# Designing a minibinder against ScpB

The target was the SMC-Scp complex subunit ScpB from Chlamydiia.

Target sequence: MAREINLFEQEQIEIISPEKEEQSSNLSSALPDVLDQLQAAQKTQQQERFARQHAKRVIEALLFVSSDPLPFTKIREVVDTFEPLKPRIVRDLIMELQEEYLSQQRAFRLEEIAQGFLLRTCEEYSPYIDILLRNKRTEKLSQASAEVLAIIAYRQPITRPQMEAIRGVDCSGIVQNLLERQLIEALGKLEAPGRPTLYGITKDFLKHFGLRDIQELSTHEVL

Starting binder: SNYFFDIFFDIAIKYIKKNKGYSDEEKKKDLKILKKLREKFKKGEISSAETLKILLKLQFKYIFK

A model of the two together, with the target as the first chain:
Amino acid sequence: MAREINLFEQEQIEIISPEKEEQSSNLSSALPDVLDQLQAAQKTQQQERFARQHAKRVIEALLFVSSDPLPFTKIREVVDTFEPLKPRIVRDLIMELQEEYLSQQRAFRLEEIAQGFLLRTCEEYSPYIDILLRNKRTEKLSQASAEVLAIIAYRQPITRPQMEAIRGVDCSGIVQNLLERQLIEALGKLEAPGRPTLYGITKDFLKHFGLRDIQELSTHEVL
Amino acid sequence: SNYFFDIFFDIAIKYIKKNKGYSDEEKKKDLKILKKLREKFKKGEISSAETLKILLKLQFKYIFK
């Protein structure tokens, strides 16, 4: 993802002037109070619009520079530094961005992946992106590594002896490789002799496969 | 992301083709399911989550028999 985007979006405090000028009305003694109230309401509305638009642009900038899914709580933490918006408002702004990218037919979309938000290019452009990146290091999973990864994804939380019982062969090197790739992680220890480590899939796994969270992998008897 | 799905599709196909525990008829059926699934996935007609569930289930089915 590109690091810096053009930040010269002009954010001005715009005061929308009334198009018509004078009133020759007969309310001159009450007119200052009414005008004061109308001006205060207009100023408050303009301040609220500015705050929402500013927060929206900030959220967009955060998404643009992030290479990993950005949790909702992190987005809120940043927005709270300048404008404490209700969570519903922040969520609405994220959904507005998502809809804008879709309706403008951008080459990327805002998606909820790995319990966070991320900009991802549309799949249809993958062939062109592959051409650009074809000389980069490719992360190839060996057949054995993909096998063990599938077992962990399906049976997590699971220990290495349990994986080995399923496979019938040693998994220690494969588990180490998957840990190094950050596709699996230690979840704790099983309360059993030897206290073997429990493993599960990571947020990086979810990111690579485009999943929102682990619950999307619930098993189905029919399949 | 597309890279990882391609790996899992290729592996599932390989395991089905080399398997000796299931009948040729069942293997042909599951290969047809994979081909259709891959086409739907590339067209965006099926979600990544549902695609992965089916891939993992088929891969798991053929690993242990």

Every structure and outcome here came from a computer prediction, not a measurement.

## Helix 1 and the binder's N-terminus

Y3N/F8I made predicted binding weaker. In the starting binder, Y3 lay against the target's K140, and F8 against its A146, L149 and F209. The mutant could not be placed reliably. Losing aromatic surface was a plausible cause, but this pair could not show which mutation mattered.

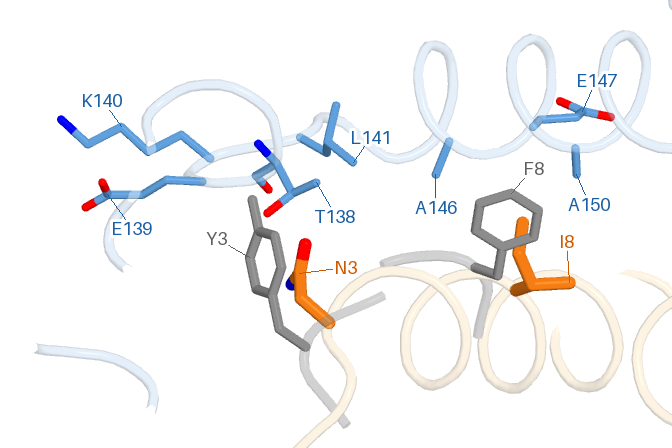
Y3N/F8I near target K140, L141 and A146, with old side chains gray, new ones orange and target residues blue. Only one of the repeated predictions is pictured each time, with dashes for its possible hydrogen bonds; the text follows the consensus of the predictions, so the two can differ.

Looking at F8V alone, the computed verdict was unfavorable, again with no dependable binding pose. Valine is hydrophobic but short, and probably could not reach across the target's A146, L149 and F209 as the ring had.

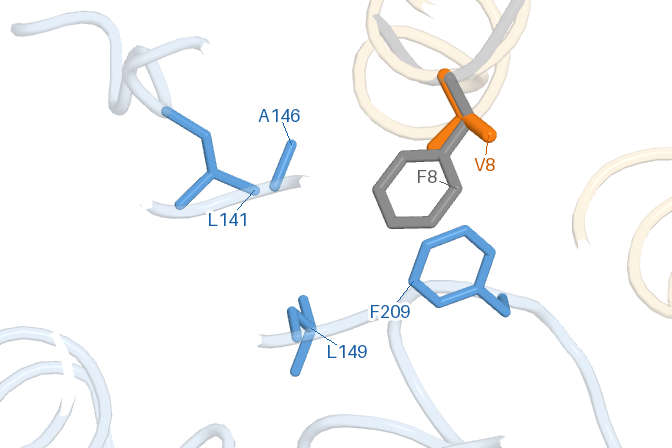
F8V laid onto the earlier design's pose, beside target A146, L149 and F209.

For F4A/Y15H, predicted binding was lower. Binder F4 had covered target L141, L183, H208 and F209, while Y15 had hydrogen-bonded to target Q143 and E147. The mutant's placement was uncertain, and the loss could not be assigned to either mutation.

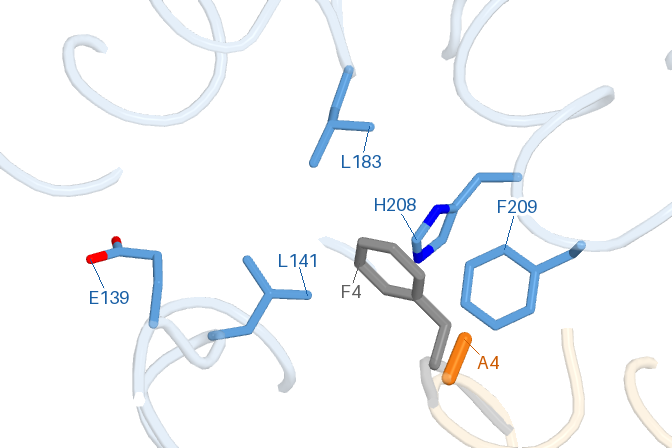
F4A among target L141, L183, H208 and F209.

Swapped into the starting design, N2H did not appreciably alter modelled binding. This loop residue traded a hydrogen bond to target E123 for glancing contact with E123, S126 and D130, suggesting that the bond contributed little.

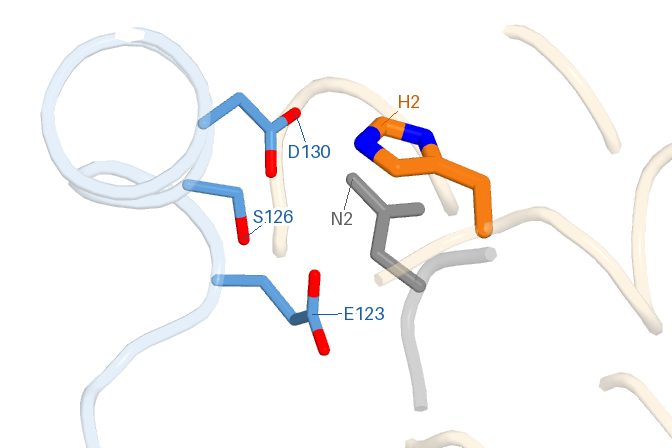
N2H beside target E123, S126 and D130.

Y3H made predicted binding weaker and left the pose unresolved. Tyrosine's larger ring may have suited the aliphatic part of target K140 better than a smaller polar group, which would also fit the earlier mutant containing Y3N.

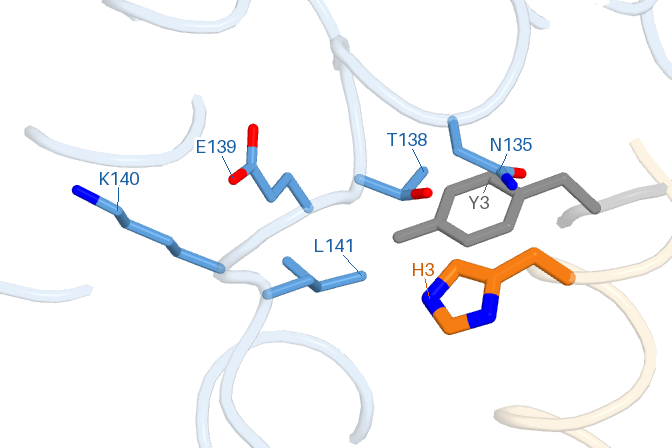
Y3H near target E139, K140 and L141.

Looking at F4D, the computed verdict was neutral. Aspartate kept only target H208 from the ring's old partners, while binder I7 and I11 gained contacts with target A146 and E147, respectively. Those may have offset the expected cost of putting a charge beside a hydrophobic patch.

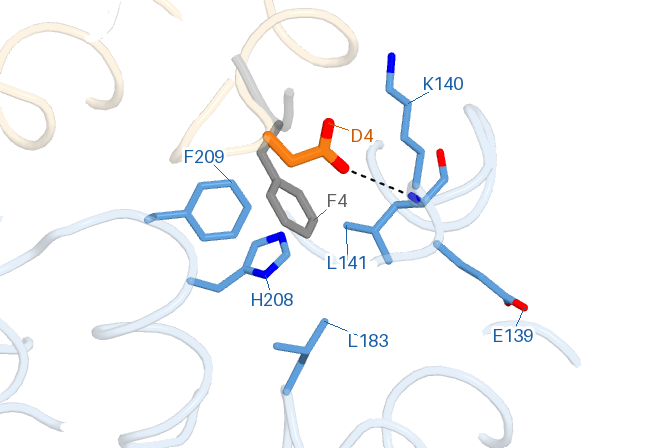
F4D with target L141, L183, H208 and F209.

For K18Y, predicted binding held steady. Neither side chain made lasting contact with the target from this far along helix 1. Binder Y3 gained a hydrogen bond to the backbone of target L141, but the starting design remained the best so far.

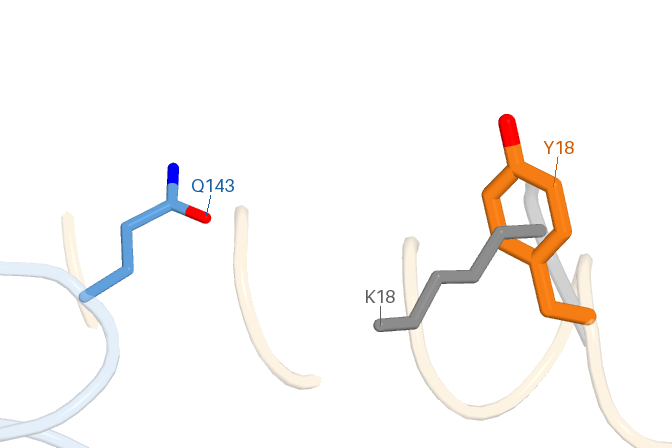
K18Y shown with target Q143.

Introduced into that design, K14N boosted predicted binding and was carried forward. Lysine had hydrogen-bonded to target Q143 and rested against it, whereas asparagine only grazed it. Elsewhere, binder Y3 bonded to the target's L141 backbone and binder F64 met target R155. Each of those gains had already appeared in a neutral mutant, so the contacts did not clearly explain the improvement.

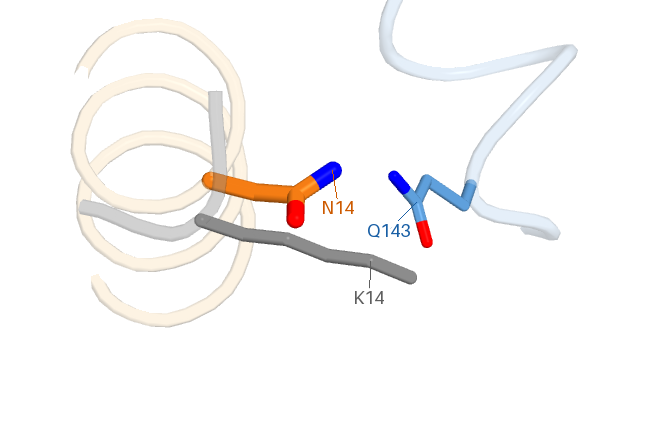
K14N beside target Q143.

## The target helix from E147 to R155

Y15R/F60V made predicted binding far stronger, and both mutations were kept. On helix 1, R15 formed a salt bridge with target E147 in place of tyrosine's hydrogen bond and packing. On helix 3, F60 had leaned on target Y154 and R155, while V60 sat against I151 and Y154. Binder L56, K57 and Q59 also gained contacts with target A153, Y154 and A150, respectively. Charge pairing and a closer fit around the smaller valine could both have helped, but neither mutation was tested alone.

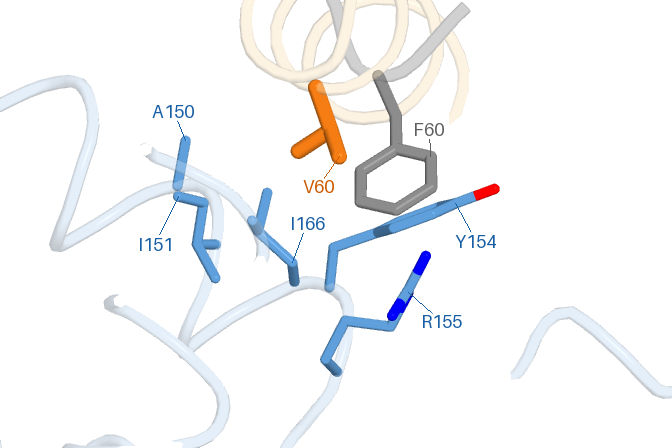
F60V near target I151, Y154 and R155.

Looking at Q59M, the computed verdict was favorable, and it joined the best design so far. Both side chains reached from helix 3 to target A150, and binder I11 lost its contact with target A146. With no new partner to explain the gain, the likely reason was that methionine suited alanine's methyl group better than a polar amide did.

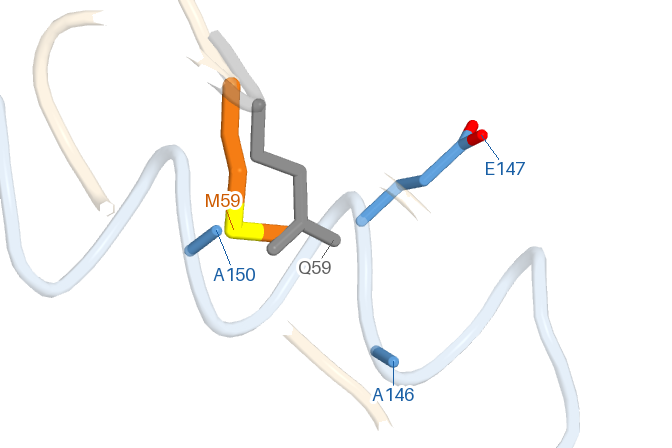
Q59M with target A146, E147 and A150.

## The hydrophobic surface around target F209

For F8M, predicted binding was far lower. The helix 1 ring had spanned target A146, L149, A150 and F209, but methionine retained only A146. The binder shifted, with its F4 leaving target L183 and H208 and its A49 leaving target E216. New contacts, including a hydrogen bond from binder N14 to target Q143, did not compensate. Together with F8V, this suggested that the site needed the ring's breadth and rigidity as well as its hydrophobicity.

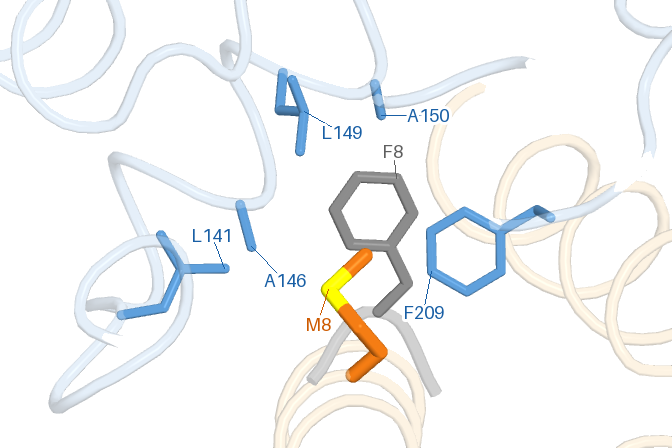
F8M among target A146, L149, A150 and F209.

Swapped into the best design so far, S48T/L52F severely impaired modelled binding. On helix 3, S48 had only brushed target F209, G210 and L211, whereas threonine settled against G210. F52 kept leucine's target partners F205, F209 and L217 and added L211. Farther along, however, binder K57 lost target Y154 and V60 lost target I151, although other contacts formed elsewhere. The added bulk may have disturbed how helix 3 sat, with either mutation or both responsible.

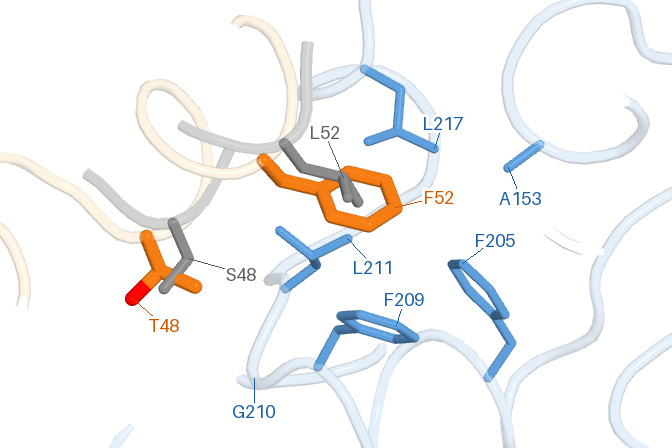
S48T/L52F near target F205, F209, G210, L211 and L217.

F4Y made no real difference to predicted binding. Tyrosine covered the same target residues as phenylalanine, namely L141, L183, H208 and F209, so the start of helix 1 apparently accommodated a hydroxyl without benefiting from it.

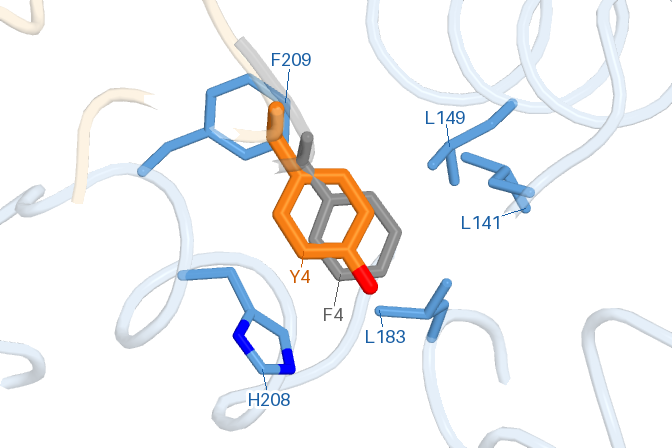
F4Y beside target L141, L183, H208 and F209.

## The N-terminal loop and the helices flanking target E147

Looking at N2H on the updated binder, the computed verdict was again neutral. This time histidine preserved both the hydrogen bond and the packing with target E123, while binder F4 lost touch with target L183. The mutation was therefore tolerated with or without that bond.

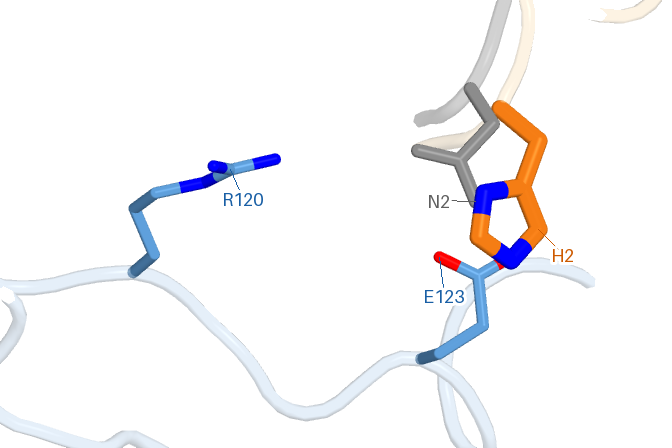
N2H near target R120 and E123.

For V60M, predicted binding stayed level. Methionine kept target I151 and Y154 and added A150. Among the surrounding changes, binder F64 reached target R155, but L56 and K57 lost target Y154, and I63 lost target I151. The longer side chain seemed to redistribute contacts along helix 3 without improving the overall fit.

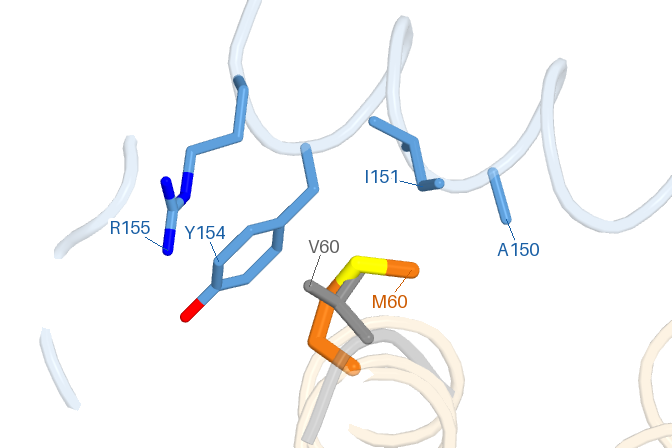
V60M with target A150, I151 and Y154.

Placed in the best design so far, I11R left modelled binding about the same. Isoleucine had rested on target Q143 and E147 from helix 1. Arginine lay along target S142, Q143 and A146, hydrogen-bonded to the L141 backbone, and bonded to Q143 through its own backbone. The cost of desolvating and ordering a long charged side chain may have cancelled these gains.

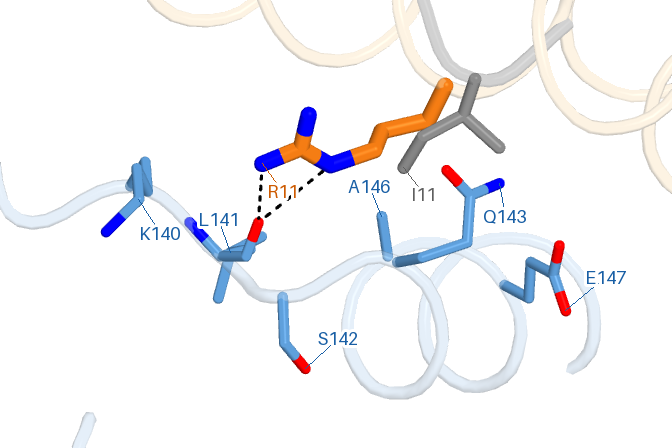
I11R beside target L141, S142, Q143 and A146.

I63N made predicted binding weaker. Near the end of helix 3, isoleucine had touched target E147 and I151, while asparagine kept only E147. Binder V60 also lost I151 and K57 lost target Y154, although binder F64 picked up I151. A small polar side chain probably covered this nonpolar spot less well.

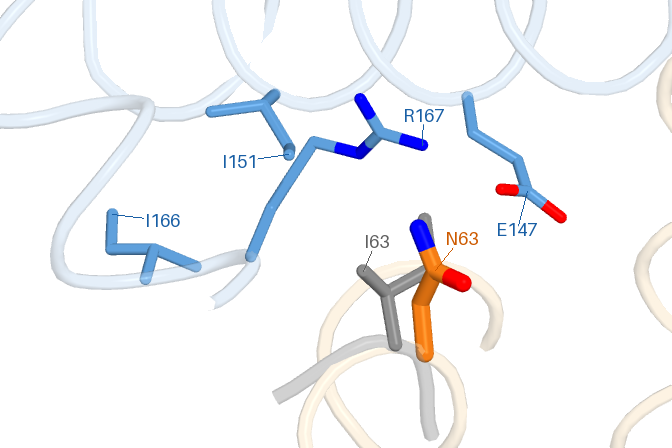
I63N near target E147, I151 and I166.

## The whole interface

The best design overall carried K14N/Y15R/Q59M/F60V. It was predicted to bind far better than the start, with a confidently modelled interface.

Final binder: SNYFFDIFFDIAINRIKKNKGYSDEEKKKDLKILKKLREKFKKGEISSAETLKILLKLMVKYIFK

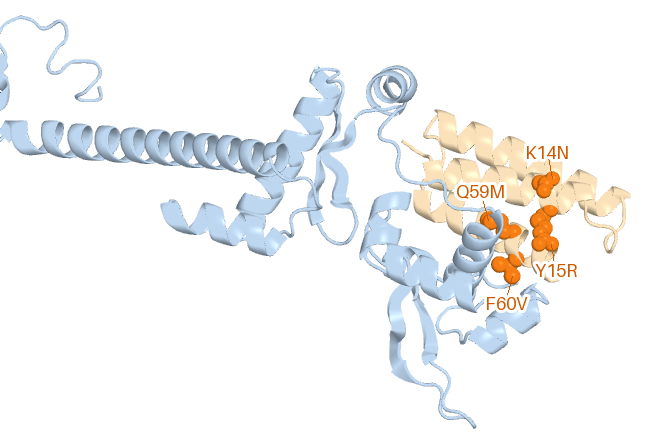
The final complex, with the target pale blue, the binder pale orange and the side chains changed by K14N/Y15R/Q59M/F60V as orange spheres.

On binder helix 1, the predictions favored phenylalanine at position 8, spanning target A146, L149, A150 and F209, and tyrosine at 3, bonding to the target's L141 backbone. They preferred asparagine to lysine at 14, for unclear reasons. Arginine at 15, paired with target E147, was favored in combination with valine at 60.

On helix 3, they favored moderately sized nonpolar side chains: L52 against target F205, F209 and L217, and L56, M59, V60 and I63 along the target helix bearing A150, I151 and Y154. Methionine served about as well as valine at 60, and binder positions 2, 4, 11 and 18 tolerated the single mutations tried without improving.

The changes to avoid, by these predictions, were replacing the ring at 8, shrinking Y3, making position 63 small and polar, and enlarging 48 and 52 together. Extra contacts at a mutated residue did not by themselves mean better predicted binding, so each mutation was best read alongside what its neighbors gained or lost.